The helical face of the flagellar secretion chaperone FliS, from Betaproteobacteria, posed a problem of mixed chemistry. Leucines and a tyrosine lay among acidic and basic side chains, so a binder had to cover nonpolar surface while compensating any charges it shielded from water.

Target sequence: MYAATMFTPRRPGHHGAAGYQATGMEIQVAGADAHRLVSLLFEGFESSVADAQGAIIARDVDRKCRAITRAIRIVDEGLRAHLNMKAGGALAQDLAELYAYIVKRLTLANARNDSEMLAECKRLMQPLHEAWVAIGQQDQAR

Starting nanobody (VHH): QVQLVESGGGLVQVGGSLRLSCVVSGSFSDLYAMGWYRQAPGKRREMVADIIGRSLANYAGSVKGRFTISRDNAKKTSYLQMNNVKPEDTGVYYCRLLGDRDYWGQGTQVTVSS

Predicted structure:
Amino acid sequence: MYAATMFTPRRPGHHGAAGYQATGMEIQVAGADAHRLVSLLFEGFESSVADAQGAIIARDVDRKCRAITRAIRIVDEGLRAHLNMKAGGALAQDLAELYAYIVKRLTLANARNDSEMLAECKRLMQPLHEAWVAIGQQDQAR
Amino acid sequence: QVQLVESGGGLVQVGGSLRLSCVVSGSFSDLYAMGWYRQAPGKRREMVADIIGRSLANYAGSVKGRFTISRDNAKKTSYLQMNNVKPEDTGVYYCRLLGDRDYWGQGTQVTVSS
Repeated sequence: MYAATMFTPRRPGHHGAAGYQATGMEIQVAGADAHRLVSLLFEGFESSVADAQGAIIARDVDRKCRAITRAIRIVDEGLRAHLNMKAGGALAQDLAELYAYIVKRLTLANARNDSEMLAECKRLMQPLHEAWVAIGQQDQAR
Repeated sequence: QVQLVESGGGLVQVGGSLRLSCVVSGSFSDLYAMGWYRQAPGKRREMVADIIGRSLANYAGSVKGRFTISRDNAKKTSYLQMNNVKPEDTGVYYCRLLGDRDYWGQGTQVTVSS
């Protein structure tokens, strides 16, 4: 309920996962396809942060920067840009603040090669991803 | 410039409750998280809980369901409510502010006695 309420379709042109962009142009957030698109954003975020952590270990600056840039875009263009601030109330405000905080910490982690800041970002996002999964399971047809 | 002052530590019996407070003063970004960490003797400092916004909290598995983090943004204060404490909860508890820079408090001792 809360996650579906917090995500409302916005003007087309925002970029996250490719499937999300294609289906978000005119479509209101509802149903199984919208749930899957947001799940792909969470999965992509986690994968991108893990890739950045691996790149720091490998001392691969280009890979690190690309991975962190992907993570930032997923948050800003996918998750944050589609929050319904008017309908979502206090929870939407908290999530907007979380997303802004994560983008700040990702940016700092990139500048500082700080794998612990990357781990923090994953940890902060994980409860939201888990809540999103739980909503989909409640709506799952048997 | 930024100072974090923990309070509320002390001796508590197993199964009891304790509430820690952390007051933040100084000039810092409006976009930040608050956290609580702890360190037992001879062990590494570990995350206990953190919070962003009014209610987006995250917990270490060992304290989930027993501890609650909260914050009062007007007072720039973070709280850690510790319920059903165990001997393993003994240690020095540190407040942390995470923003443009990260800041630590000096810590407050919590001792869980049988």

All structures and outcomes here were computed, so every effect on binding is a prediction, not a measurement. Numbering is sequential along each chain and follows no antibody scheme.

## Trial 1: L31→E + D100→Q

In the binder's CDR1, L31 lay against target E97, A100, Y101 and K104. In CDR3, D100 formed a salt bridge with target K104 and a backbone hydrogen bond to R112. The variant lost a great deal of predicted affinity, and the starting design remained the current lead.

No reliable bound arrangement emerged. Placing a carboxylate near target E97 and removing one from beside K104 could each have been costly.

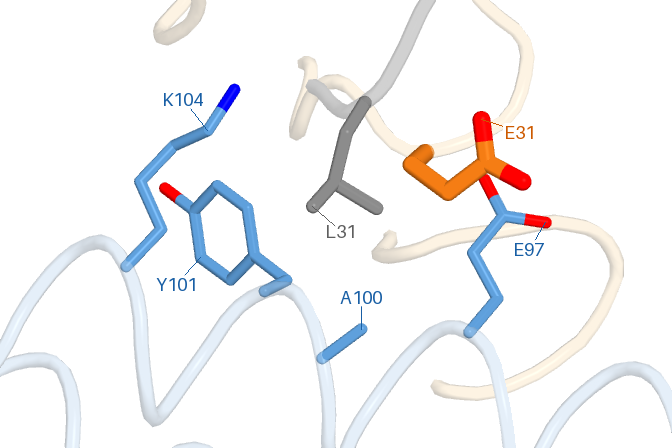
L31→E overlaid on the earlier pose by target E97, A100, Y101 and K104, with the old side chain gray, the new one orange and target residues blue. The close-ups each come from a single predicted structure, whose polar contacts are dashed; the discussion ignores those that don't recur across predictions.

## Trial 2: I52→V + L56→I

In CDR2, I52 contacted target E97, L98 and Y101, while binder L56 rested on target D94, L95 and L98. The variant showed improved binding in the model and became the current lead.

V52 met target L98, Y101 and L124, I56 kept target D94 and L98, and binder framework residue R71 gained a salt bridge to target E97. Reshaping this nonpolar pair may have seated the loop better, though neither mutation was tested alone.

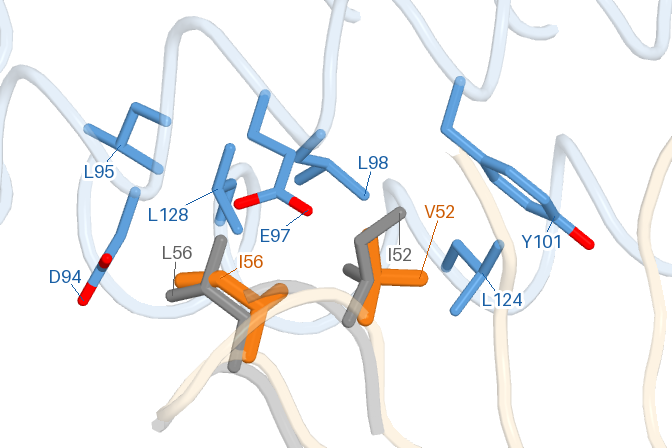
I52→V + L56→I among target D94, L95, E97, L98, Y101 and L124.

## Trial 3: G53→A

G53 in CDR2 only grazed target E97. With alanine there, affinity was predicted to increase, and the mutation was carried forward.

A53 nestled against target D94 and E97. Its methyl group may have filled a small gap or restrained the loop, benefits that can depend on the rest of the sequence.

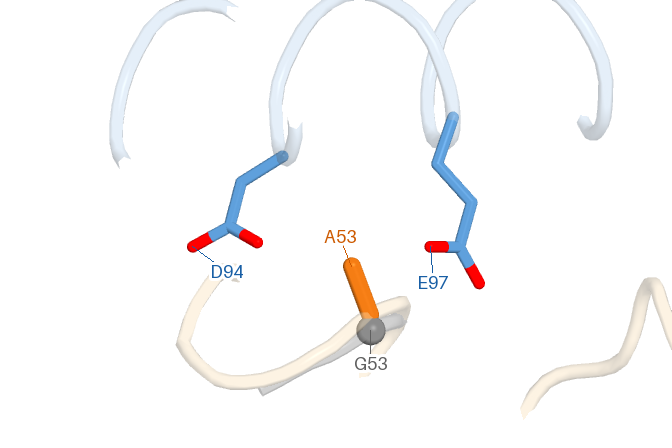
G53→A beside target D94 and E97.

## Trial 4: R54→G + G99→S

R54 in CDR2 formed a salt bridge with target D94, and G99 in CDR3 made a backbone hydrogen bond to target R105. With both mutations installed, the design was expected to be a far inferior binder and was dropped.

S99 preserved the backbone bond, whereas G54 hardly reached target D94. The missing charge pair was therefore the likelier cause.

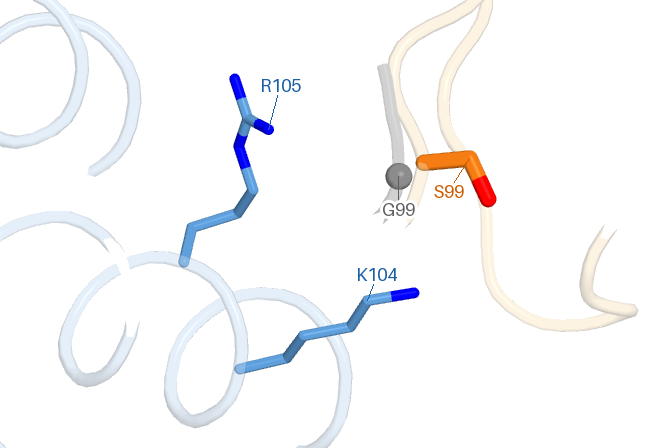
G99→S near target K104 and R105.

## Trial 5: S55→P

S55 in CDR2 hydrogen-bonded to target D94. Predicted affinity for the variant went down sharply, and serine stayed.

The complex could not be modelled with confidence. Proline has neither a hydroxyl nor a backbone NH to offer a carboxylate, and its ring may also have distorted the turn.

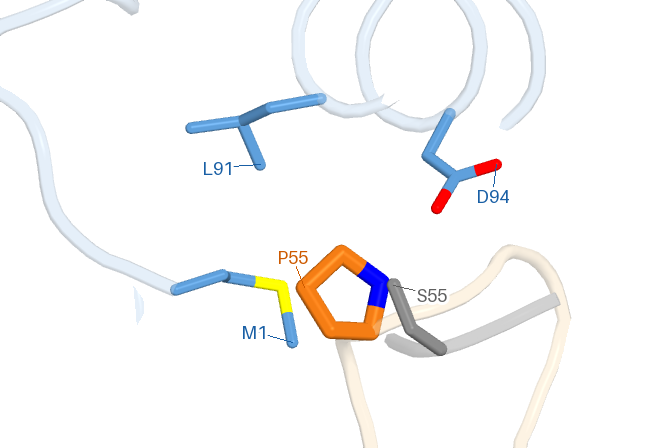
S55→P overlaid on the earlier pose, near target M1, L91 and D94.

## Trial 6: R54→G + D100→Y

Binder R54 and D100 formed salt bridges with target D94 and K104, respectively. The variant lost much of its computed affinity and was set aside.

It had no dependable placement on the target. Removing a charge pair from each of two loops plausibly explained this, but their shares could not be separated.

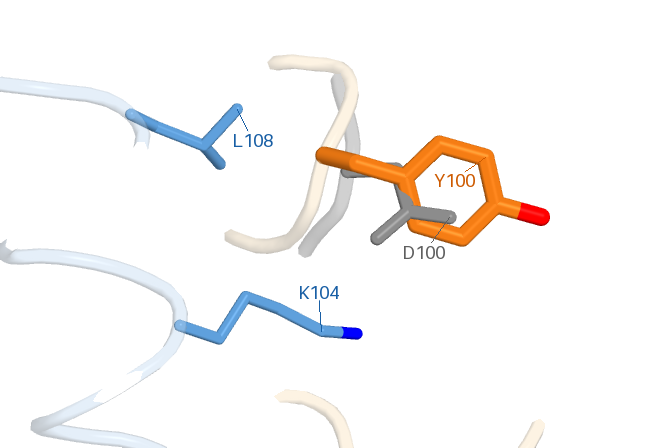
D100→Y overlaid on the earlier pose, near target K104 and L108.

## Trial 7: L98→S + G99→S

The binder's own L98, in CDR3, leaned on target R105, to which binder G99 made its backbone bond. The variant showed essentially unchanged predicted binding, so the current lead stood.

S98 only brushed target Y101, R105 and E120. S99 kept the backbone bond and added a hydrogen bond to target K104. Such a bond may bring little net gain when it merely replaces one to water.

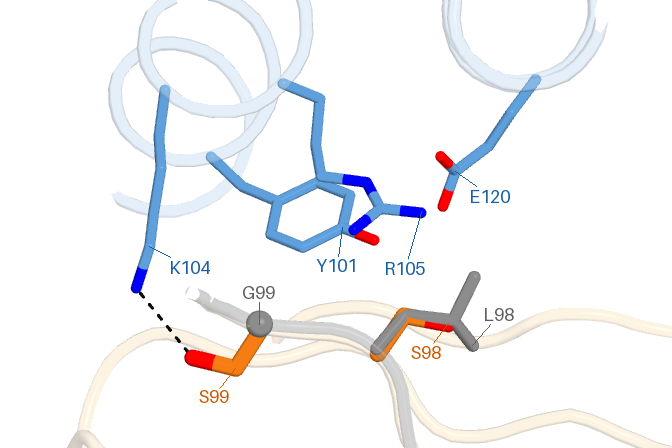
L98→S + G99→S beside target Y101, K104, R105 and E120.

## Trial 8: L98→S

Here only binder L98, the leucine against target R105, was replaced. Affinity was predicted to stay about where it was, and the mutation was not adopted.

S98 hydrogen-bonded to target Y101. Binder framework residue Y37 gained a hydrogen bond to target R123, but binder R96 also came near that like-charged arginine. These gains and costs may have balanced, and the leucine appeared dispensable.

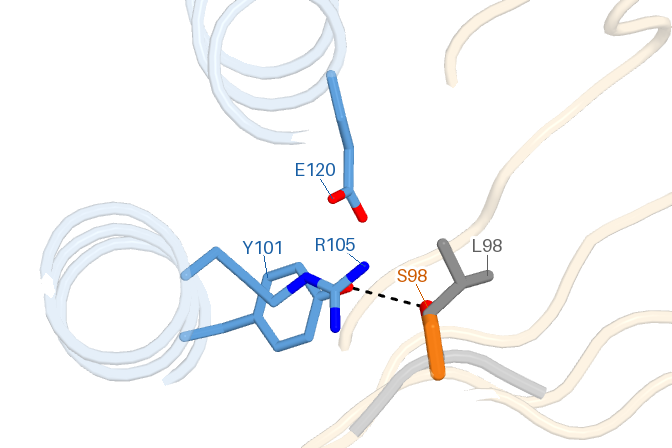
L98→S near target Y101, R105 and E120.

## Trial 9: A53→R + D102→W

Binder A53 sat against target D94 and E97, and D102 in CDR3 formed a salt bridge with target R105. With these mutations installed, the design was modelled as a much poorer binder and was discarded.

No trustworthy pose was found. Arginine might have been too bulky despite its acidic neighbours, while tryptophan added bulk and removed a charge partner. Either could have been responsible.

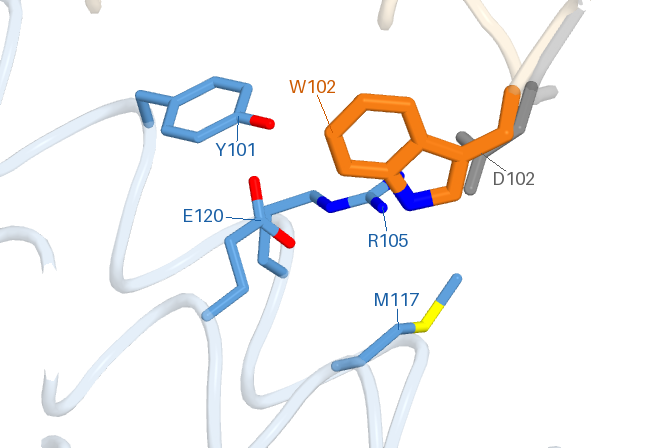
D102→W overlaid on the earlier pose, among target Y101, R105, M117 and E120.

## Trial 10: D100→Y

Binder D100, with its salt bridge to target K104 and backbone bond to R112, was now changed alone. Predicted affinity fell steeply, and aspartate was retained.

Y100 kept the backbone bond and lay against target L108, but the salt bridge was gone. Nonpolar contact apparently could not replace that charge pair, which also fitted trials 1 and 6.

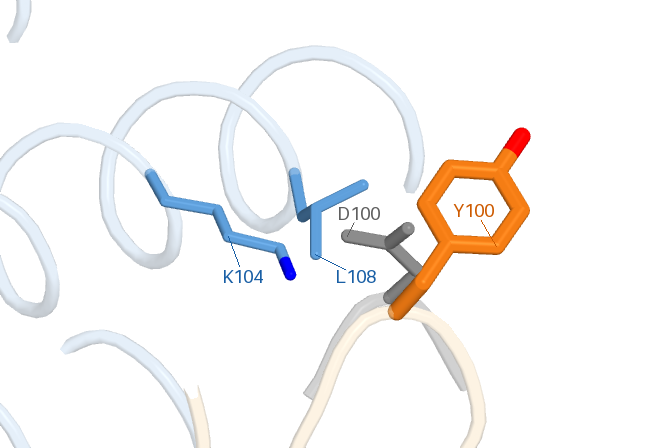
D100→Y beside target K104 and L108.

## Trial 11: D30→P + L98→S

D30 in CDR1 made only glancing contact with target E97, and binder L98 rested on target R105. The variant lost affinity in the prediction and was not kept.

P30 made no stable contact, and S98 skimmed target Y101, R105 and E120. Binder S29 lost its hydrogen bond to target K104, binder L31 traded target A100 and Y101 for E97, and binder R96 approached target R123. Since L98→S alone had been neutral, proline probably did the damage by shifting CDR1.

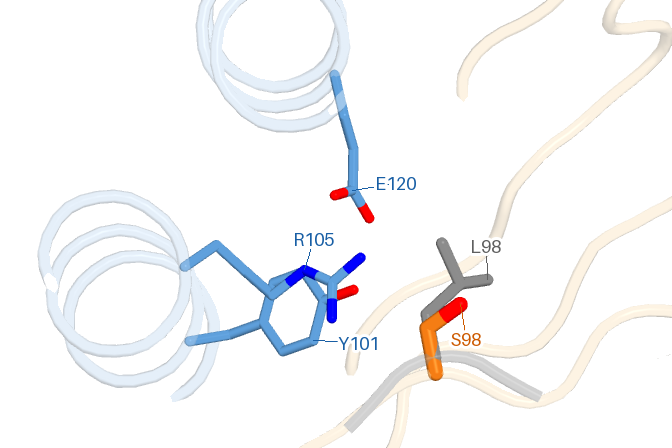
L98→S with target Y101, R105 and E120.

## Trial 12: N58→S + L98→S

N58 in CDR2 touched target R123 and P127 and hydrogen-bonded to the R123 backbone, while binder L98 lay on target R105. The variant showed improved predicted binding and became the current lead.

S58 kept that hydrogen bond and contacted target R123 and L124, and S98 bonded to target Y101 and E120. Binder L31 and V52 gained contact with target E97, and binder K64 formed a salt bridge with target E130. Given trial 8, the smaller residue at 58 probably allowed a closer fit, perhaps in cooperation with S98.

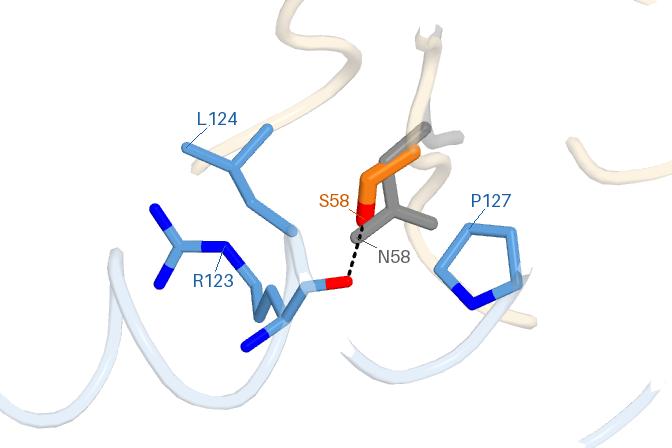
N58→S beside target R123, L124 and P127.

## Trial 13: I56→R + G99→S

Binder I56 contacted target D94 and L98, and binder G99 made its backbone bond to target R105. Affinity was expected to stay roughly level, leaving the current lead in place.

R56 touched the same residues, perhaps through its hydrocarbon stem. S99 again added a hydrogen bond to target K104, while binder L31 and V52 lost their packing against target E97, possibly an even exchange.

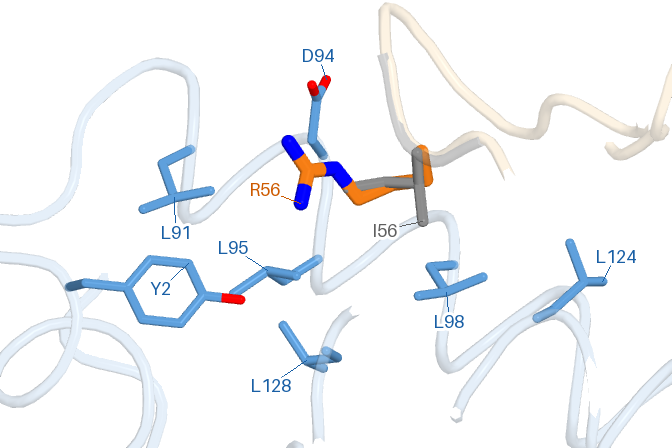
I56→R among target Y2, L91, D94, L95, L98, L124 and L128.

## Trial 14: S55→D + D100→N

Binder S55 hydrogen-bonded to target D94, and binder D100 engaged target K104 and R112. With both replaced, the design was predicted to be a far inferior binder and was dropped.

Its bound position was uncertain. Aspartate at 55 would probably repel target D94, and asparagine at 100 kept the shape but not the charge that paired with target K104.

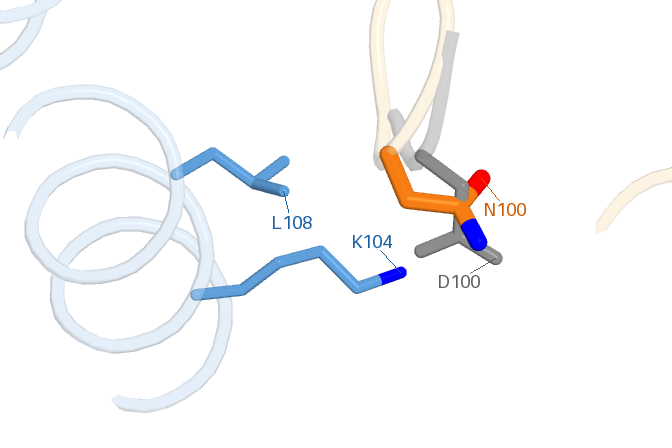
D100→N overlaid on the earlier pose, near target K104 and L108.

## Trial 15: A53→G + G99→S

Binder A53 pressed against target D94 and E97, and binder G99 held its backbone bond to target R105. Predicted affinity stayed about the same, and neither mutation was adopted.

G53 made only faint contact, but binder R54 and S55 gained backbone hydrogen bonds to target D94. S99 added its bond to target K104, and binder R96 formed a salt bridge with target E120. These may have offset the lost methyl group, suggesting that alanine's advantage depended on context.

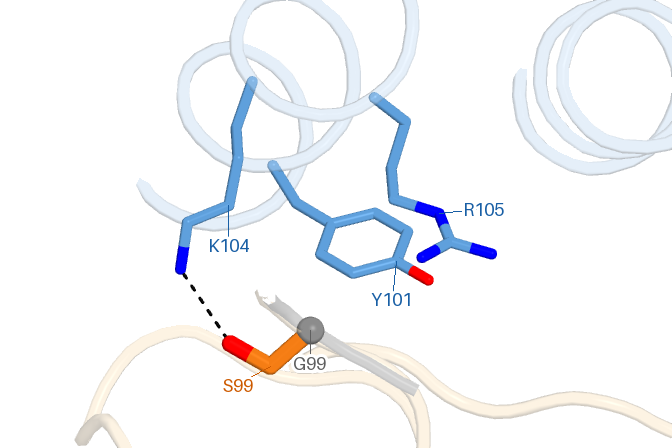
G99→S near target Y101, K104 and R105.

## What the predictions favored

The best design came from trial 12 and carried I52→V + G53→A + L56→I + N58→S + L98→S. It was predicted to bind far better than the start, with a confidently modelled interface.

Final sequence: QVQLVESGGGLVQVGGSLRLSCVVSGSFSDLYAMGWYRQAPGKRREMVADIVARSIASYAGSVKGRFTISRDNAKKTSYLQMNNVKPEDTGVYYCRLSGDRDYWGQGTQVTVSS

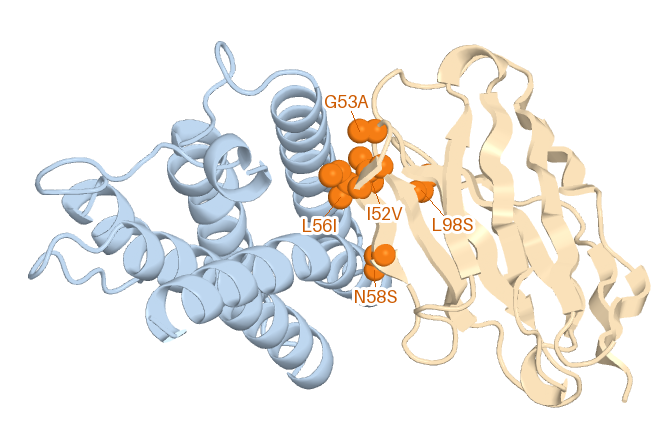
The final complex, with the target pale blue, the binder pale orange and side chains that differ from the start as orange spheres.

The predictions favored a binder that matched the site's charges. In CDR3, that meant acidic D100 and D102 facing target K104 and R105. In CDR2, it meant basic R54 and the S55 hydroxyl facing target D94. Single mutations supported D100 and S55, whereas the evidence for R54 and D102 came from paired changes.

Nonpolar binder residues 31, 33 and 52 covered target Y101, with V52 also reaching target L98 and L124. The best design had small side chains at binder positions 53 and 58. There was more latitude at binder 56, 98 and 99, where variants with arginine, serine and serine, respectively, could match the current lead.

The predictions argued against removing the salt bridges or placing proline at binder position 55 or, probably, 30. Less certainly, they disfavored acids at 31 and 55 and bulky residues at 53 and 102. The predicted gains came from modest changes in side-chain size and shape that left the charge pairs intact.